# Swapping side chains on a nanobody against a DUF1579 protein

The target, a DUF1579 family protein from Sphingobacteriaceae: MSNAINDLSFLIGKWQTSGNVLTTADSPAITINGTDSYAWVSGGQFILHTVDVLMGDNQVELVEVIGYDKESNKFIMYAFDSEGQHNTMFATSDAPNELSITDENMRSFLNAKNDGKTMTALWERSDDSINWLPWMDMHFTKIS

The starting nanobody, numbered sequentially along the chain: EVQLVESGGGLVQAGGSLRLSCVASGIFRGYHQNAWYRQPPGNERDWVATIFWGVTIYADSVKGRFTVSRDNAKNTLYLQMNSLEPEDTATYYCWDIPRDIWGQGTLVTVSS

Backbone model:
């Protein structure tokens, strides 16, 4: 059987990114513009995701390594941010061209469309894991 | 259950600096939005700064003077306040947005 990480091959490439950090009751919406790239690394066993965007006036640089854990049947996403923090999230791909990322208070649904030429990602937050509020939406158009 | 406790407030003269801390009893995750708000005497809470996943954003009134940061190893959110003005006088609160949890606040008084 082939490596399950290959189910994420729809991510591979460089993407033009746009979107918004959505308003809370008191803070303004902030635009997102820049690039995201996904590349095979370590002999095709992992994907390196590189974020290079502006959120309002702020340059955001982040890297994420994505792998697959056979024992849990989940993808593992190791993210490293520009503040020197690191975080781990888990994900599943329950259908082609989809990635569902979850933890107890945050989730994201990523979906590719238009024959892999566009993607969307919606990030949501919840204090009870039942009622989910959007906080960031993102749109991607493939450059290469 | 996660609780947040702010500290570091006090009396400071205009032009001075203070560093506020917000200690969580649970883990601050890098992709969670955490925020500082402030409530001036007799007014509503105003947004000050938000931090999430390598992003920091600031209200115009504090941009360039205040810096939000966090240290996940210490479960602590920070607000460094420089070049303080009397208008910065307020009770400062931290917020863990996805959990919808607030601290009880720490009072900052900036004398003119």
């Amino acid at each position: 059987m082939s490596n399950a990480i290959n189910d994420l091959s729809f991510l591979i490439g460089k993407w033009q990114t746009s979107g918004n950090v959505l308003t809370t009751a008191d803070s303004p919406a902030i635009t997102i513009n820049g690039t995201d790239s996904y590349a095979w690394v370590s002999g095709g066993q992992f994907i390196l995701h590189t974020v290079d965007v502006l959120m309002g006036d702020n340059q955001v640089e982040l890297v994420e390594v994505i792998g697959y854990d056979k024992e849990s049947n989940k993808f593992i996403m190791y993210a490293f941010d520009s503040e020197g923090q690191h975080n781990t999230m888990f994900a599943t791909s329950d259908a082609p061209n989809e990635l569902s990322i979850t933890d107890e208070n945050m989730r994201s649904f990523l979906n590719a469309k238009n024959d892999g030429k566009t993607m969307t990602a919606l990030w949501e937050r919840s204090d009870d894991s039942i009622n989910w509020l959007p906080w960031m939406d993102m749109h991607f158009t493939k450059i290469s | 259950e996660v609780q947040l406790v702010e500290s570091g407030g006090g009396l400071v003269q205009a032009g001075g600096s203070l560093r506020l801390s917000c200690v969580a009893s649970g883990i601050f995750r890098g992709y969670h939005q955490n925020a500082w708000y402030r409530q001036p005497p007799g007014n509503e809470r105003d947004w000050v700064a938000t931090i999430f996943w390598g992003v920091t954003i600031y209200a115009d009134s504090v941009k360039g003077r205040f810096t939000v940061s966090r240290d996940n190893a210490k479960n602590t959110l920070y607000l460094q306040m420089n070049s303080l003005e009397p208008e910065d006088t307020a009770t400062y609160y931290c917020w863990d947005i996805p959990r919808d949890i607030w601290g009880q606040g720490t009072l900052v008084t900036v004398s003119s």

All structures and binding outcomes here were computed, not measured.

## Step 1: valine 55 to alanine, isoleucine 57 to phenylalanine

In the nanobody's CDR2 loop, Val55 lay against target Met55 and Val60, and Ile57 against target Ile30. Together, the swaps were predicted to strengthen binding, and this design became the reference.

Ala55 settled against target Asn58, while Phe57 reached both Ile30 and Met55 on the target. The ring plausibly covered greasy surface vacated by the valine. Nanobody Gln33 also gained a hydrogen bond to target Trp135.

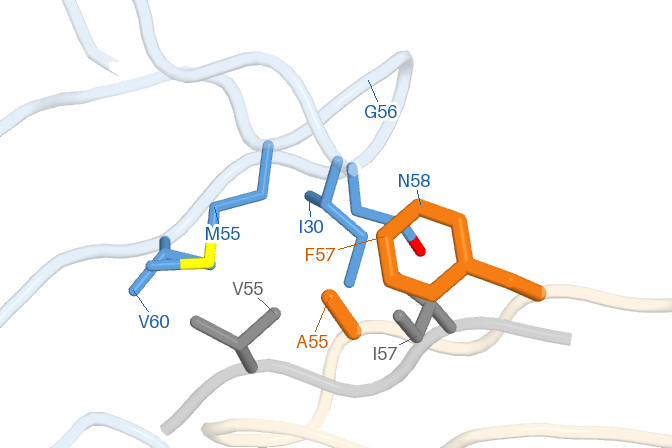
Valine 55 to alanine and isoleucine 57 to phenylalanine near target Ile30, Met55 and Asn58, with old side chains gray, new ones orange and target residues blue. In every panel, a dashed line is a polar contact in that particular model; some don't hold up in repeat predictions, and the text doesn't count them.

## Step 2: tyrosine 31 to phenylalanine, aspartate 100 to glycine

Tyr31 in CDR1 touched target Asn87, Met89 and Met106 and hydrogen-bonded to target Asp103. Asp100 in CDR3 sat near the like-charged target Asp127. Predicted affinity fell sharply.

Phe31 held no steady contact, and Gly100 only grazed the target. The missing hydroxyl may have been what anchored the ring.

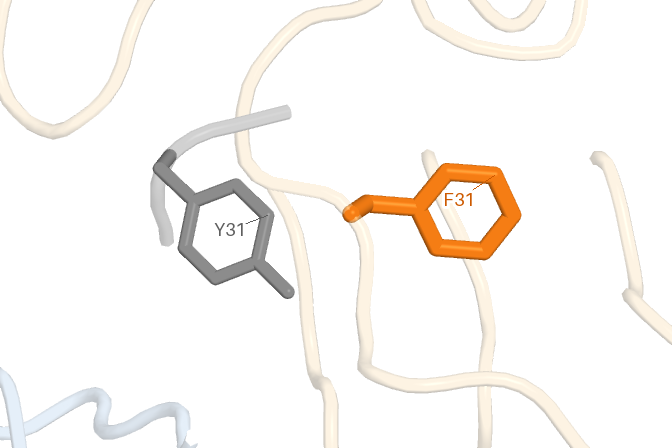
Tyrosine 31 to phenylalanine, with the old nanobody overlaid on the new pose.

## Step 3: glycine 30 to asparagine, aspartate 100 to glutamate

Gly30 in CDR1 made a backbone hydrogen bond to target Asn87, and Asp100 bordered target Asp127. The design ranked about level with the reference, which stayed.

Asn30 hydrogen-bonded to target Asp81 and Asn87, and the longer Glu100 formed a salt bridge with target Arg125. Nanobody Ile97 lost its backbone bond to that arginine, perhaps offsetting the gains.

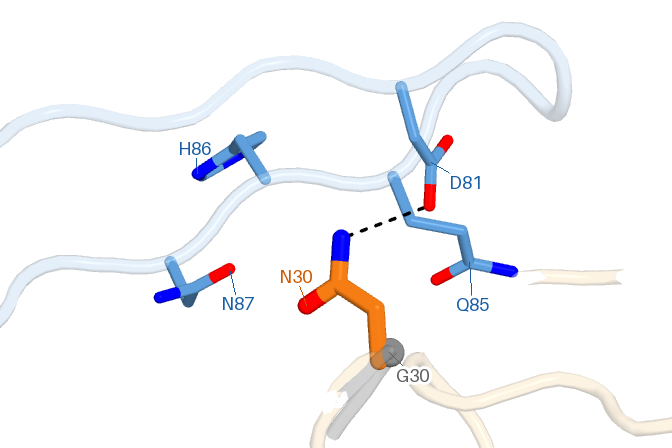
Glycine 30 to asparagine, near target Asp81 and Asn87.

## Step 4: glycine 30 to tyrosine, arginine 99 to valine

Gly30 bonded to target Asn87, while Arg99 in CDR3 rested on target Asn105. Predicted binding hardly moved.

Tyr30 found room against target Leu62, Ala79 and Asn87. Val99 kept the arginine's contact, suggesting that it needed no charge.

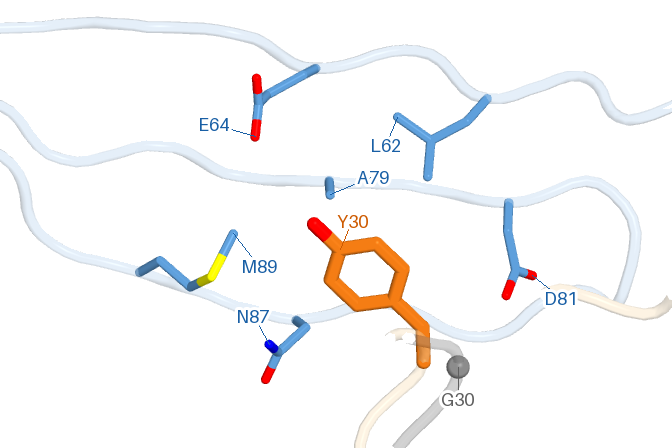
Glycine 30 to tyrosine, near target Leu62, Ala79 and Asn87.

## Step 5: glycine 30 to serine, arginine 99 to lysine

These swaps altered the same contacts, with target Asn87 and Asn105 respectively. Predicted affinity held steady.

Ser30 hydrogen-bonded to target Asp81, and Lys99 stayed on target Asn105. Nanobody Arg29 lost its salt bridge to target Asp103, apparently at little cost.

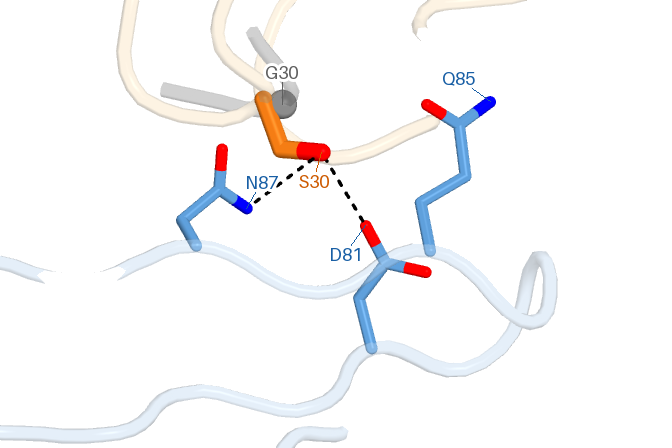
Glycine 30 to serine, near target Asp81, Gln85 and Asn87.

## Step 6: proline 98 to methionine, arginine 99 to leucine

In CDR3, Pro98 touched target Met106 and Arg99 touched target Asn105. The pair ranked much like the reference.

Both contacts survived, and Met98 also reached target Trp135. Losing the nanobody's Gly30 bond to target Asn87 may have cancelled any benefit.

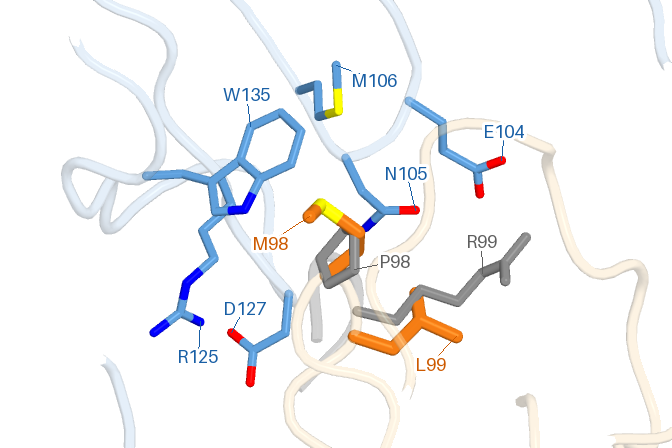
Proline 98 to methionine and arginine 99 to leucine, near target Asn105, Met106 and Trp135.

## Step 7: glycine 30 to lysine, glycine 54 to alanine

Gly30 bonded to target Asn87, and Gly54 in CDR2 just brushed target Glu83. These swaps were predicted to destabilize the complex badly.

Ala54 met target Glu83, but Lys30 only skimmed the surface. Framework Tyr37 lost its hold on target Thr24 and Ala25. Either glycine might have allowed a loop shape that its replacement strained.

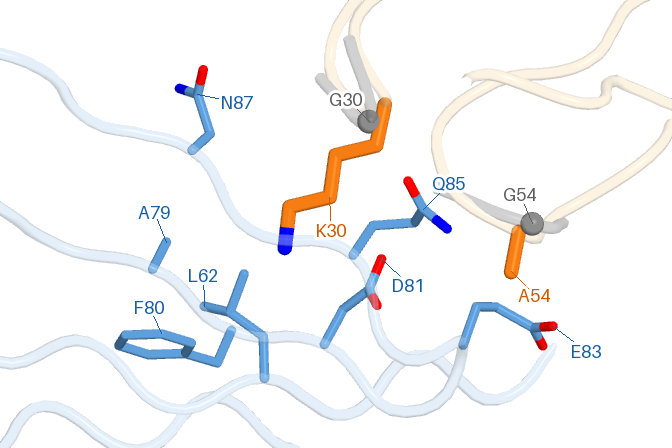
Glycine 30 to lysine and glycine 54 to alanine, near target Asp81, Glu83 and Asn87.

## Step 8: arginine 29 to phenylalanine, aspartate 100 to phenylalanine

Arg29 in CDR1 paired with target Asp103, while Asp100 faced target Asp127. Predicted binding was essentially unchanged.

Phe29 found no lasting partner, and Phe100 lay against target Thr24 and Arg125. The salt bridge again looked dispensable, although the new packing could have compensated.

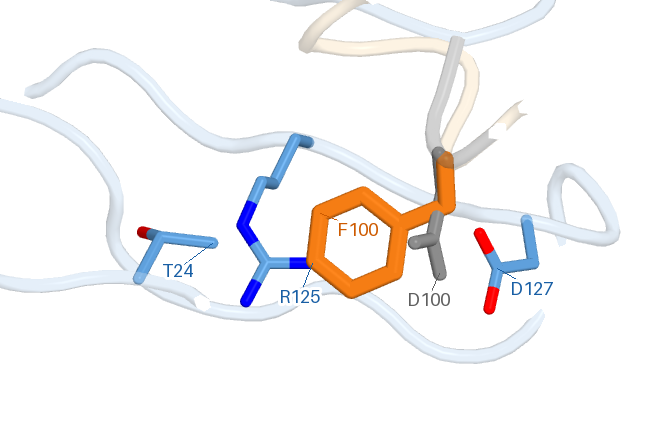
Aspartate 100 to phenylalanine, near target Thr24, Arg125 and Asp127.

## Step 9: glycine 30 to threonine, aspartate 100 to glutamine

The old residues sat by target Asn87 and Asp127 respectively. The design ranked far worse.

The pose shifted, with Thr30 on target Asp81 and Gln100 scarcely engaged. Nanobody Trp95 and Ile97 came away from target Thr24 and Arg125. The contacts did not reveal which swap caused this.

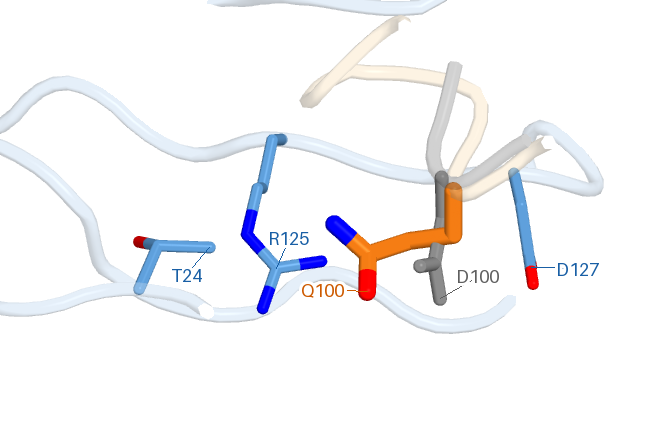
Aspartate 100 to glutamine, near target Thr24, Arg125 and Asp127.

## Step 10: tryptophan 53 to tyrosine, phenylalanine 57 to serine

In CDR2, Trp53 covered target Met55, Val60 and Asp81, and Phe57 covered target Ile30 and Met55. Predicted binding was weaker.

Tyr53 kept the tryptophan's partners and added a backbone bond to target Asn58. Ser57 made only glancing contact, so a small polar residue on that hydrophobic patch was the likelier problem.

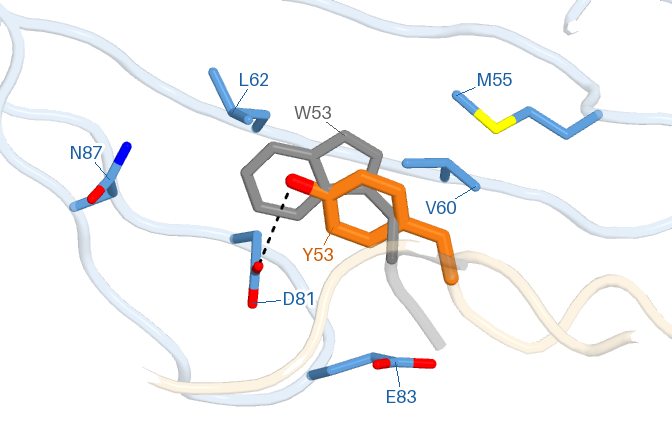
Tryptophan 53 to tyrosine, near target Met55, Val60 and Asp81.

## Step 11: tyrosine 31 to arginine, phenylalanine 52 to tyrosine

Tyr31 bonded to target Asp103, and Phe52 in CDR2 nestled among target Val21, Met55, Trp135 and Met136. Predicted affinity fell.

Tyr52 retained those neighbors. Arg31 touched target Met89, Met106 and Trp123 but formed no salt bridge with target Asp103. Its charge may have suited these greasy residues poorly, as may the new hydroxyl at 52.

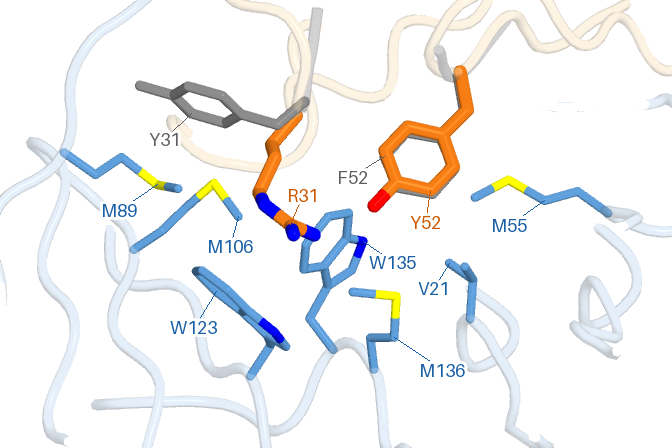
Tyrosine 31 to arginine and phenylalanine 52 to tyrosine, near target Val21, Met55, Met89 and Met106.

## Step 12: arginine 29 to leucine, tyrosine 31 to arginine

Both old residues engaged target Asp103, through a salt bridge and a hydrogen bond respectively. The swaps were predicted to weaken binding greatly.

No reliable pose emerged, so new contacts could not be read. Since losing Arg29 had been tolerated before, the tyrosine was the stronger suspect.

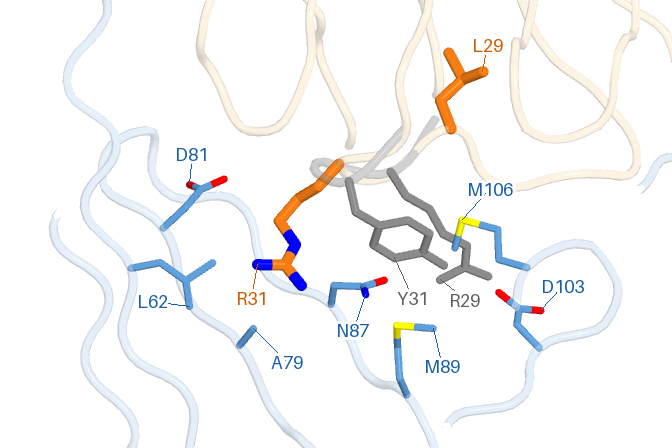
Arginine 29 to leucine and tyrosine 31 to arginine, near target Asn87, Met89 and Asp103.

## Step 13: tyrosine 31 to serine, phenylalanine 57 to methionine

Tyr31 lay on the patch around target Met89, and Phe57 spanned target Ile30 and Met55. This design ranked far below the reference.

Ser31 had no stable contact, probably being too short for its hydroxyl to substitute. Met57 kept target Ile30 but lost target Met55.

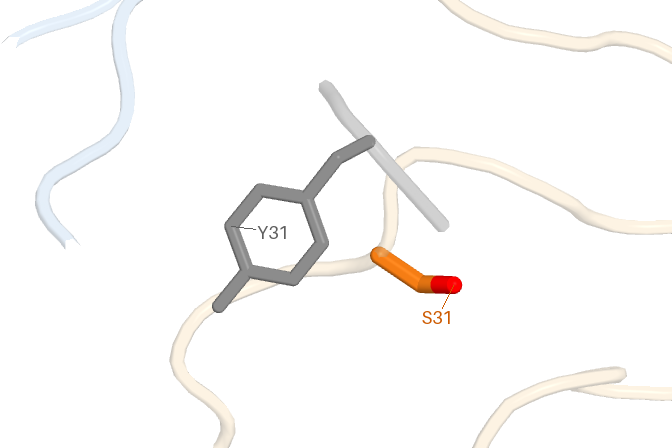
Tyrosine 31 to serine, with the old nanobody overlaid on the new pose.

## Step 14: phenylalanine 57 to histidine, aspartate 100 to isoleucine

Phe57 bridged target Ile30 and Met55, while Asp100 neighbored target Asp127. Predicted binding was much weaker.

His57 reached only target Ile30, its smaller, polar ring seemingly a poor match for the patch. Ile100 hardly met the target, and nanobody Ile97 lost its backbone bond to target Arg125.

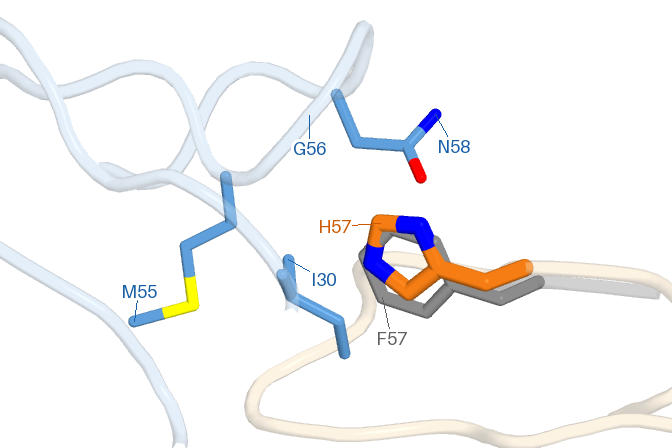
Phenylalanine 57 to histidine, near target Ile30 and Met55.

## Step 15: tyrosine 31 to phenylalanine, proline 98 to phenylalanine

Both old residues touched target Met106, and Tyr31 also bonded to target Asp103. Predicted affinity dropped steeply.

Phe98 spread over target Met106, Arg125 and Trp135, but Phe31 again failed to hold on. The repeat pointed toward the missing hydroxyl.

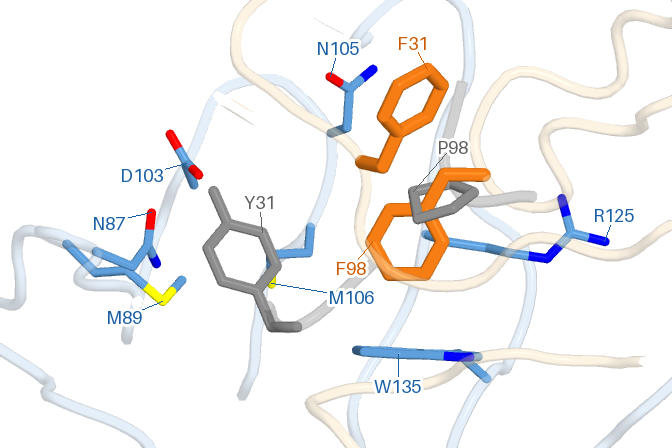
Tyrosine 31 to phenylalanine and proline 98 to phenylalanine, near target Asp103, Met106 and Trp135.

## Step 16: tyrosine 31 to arginine, glutamine 33 to arginine

In CDR1, Tyr31 hydrogen-bonded to target Asp103 and Gln33 to target Trp135. The pair was predicted to destabilize the complex severely.

The pose was too uncertain to interpret. Possibly these long, charged side chains could not settle on such hydrophobic surroundings.

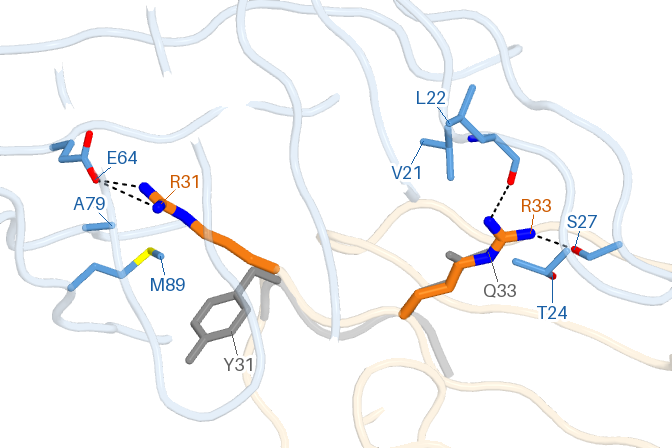
Tyrosine 31 to arginine and glutamine 33 to arginine, near target Val21, Glu64 and Met89.

## Step 17: arginine 29 to isoleucine, proline 98 to histidine

Arg29 paired with target Asp103, and Pro98 rested on target Met106. The result ranked worse.

Ile29 made no steady contact. His98 touched target Met106, Arg125 and Trp135 and bonded to the target backbone at Asn105 and Asp127. Meanwhile, nanobody Tyr37 left target Thr24 and Ala25, so gains here may have cost contacts elsewhere.

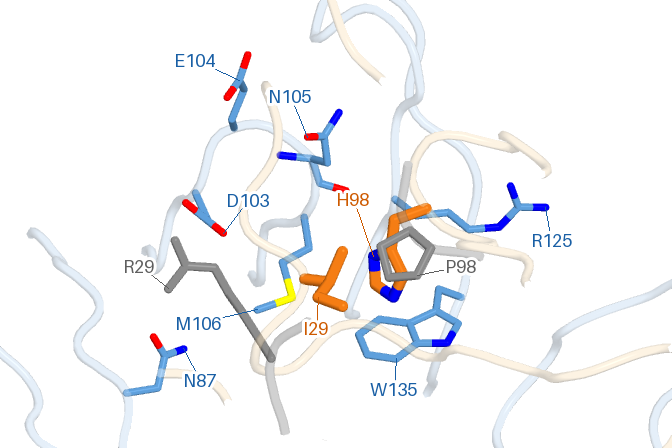
Arginine 29 to isoleucine and proline 98 to histidine, near target Asp103, Asn105 and Met106.

## Step 18: tryptophan 53 to phenylalanine, proline 98 to asparagine

Trp53 sat on target Met55, Val60 and Asp81, and Pro98 on target Met106. The swaps were predicted to stabilize the complex, and this became the reference.

Phe53 kept those partners, added target Leu62 and made a backbone hydrogen bond to target Ser82. Asn98 touched target Met106 and Trp135. The smaller ring may have seated better, though neither swap was tried alone.

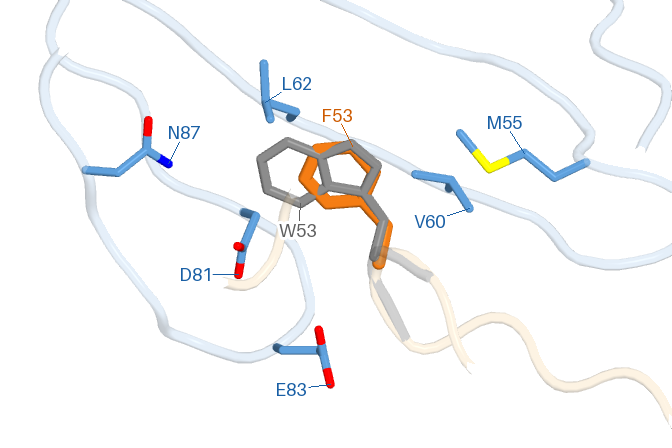
Tryptophan 53 to phenylalanine, near target Met55, Val60, Leu62 and Asp81.

## What this target wants from a binder

The best design came from step 18, carrying Phe53, Ala55, Phe57 and Asn98. It ranked far better than the start, with a confidently predicted interface.

Its sequence: EVQLVESGGGLVQAGGSLRLSCVASGIFRGYHQNAWYRQPPGNERDWVATIFFGATFYADSVKGRFTVSRDNAKNTLYLQMNSLEPEDTATYYCWDINRDIWGQGTLVTVSS

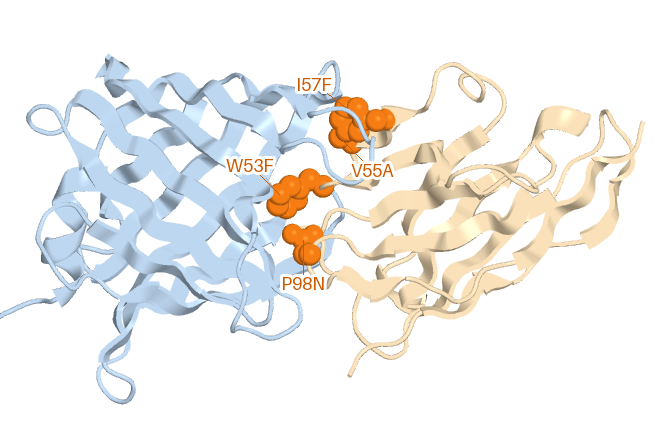
The final complex, with the target pale blue, the nanobody pale orange and the changed side chains as orange spheres.

The predictions favored tyrosine at nanobody position 31, its ring on target Met89 and Met106 and its hydroxyl bonded to target Asp103. Every design replacing it ranked worse, though each carried another swap.

They also favored nonpolar rings around target Met55. Nanobody Phe52 extended to target Val21 and Trp135, Phe53 to target Val60 and Leu62, and Phe57 to target Ile30, with a small alanine at nanobody 55. Designs with serine, methionine or histidine at 57 all lost the Met55 contact there and ranked worse.

Supporting contacts came from nanobody Gln33 and Asn98 on target Trp135, Tyr37 and Trp95 on target Thr24 and Ala25, and Ile97 on target Arg125. Nanobody position 99 tolerated varied side chains, and the Arg29 salt bridge appeared optional.

Beyond keeping Tyr31 and Phe57, the predictions argued for avoiding the pairings of Lys30 with Ala54 and Thr30 with Gln100 in the nanobody. Extra contacts at positions 30 and 100 brought no predicted gain.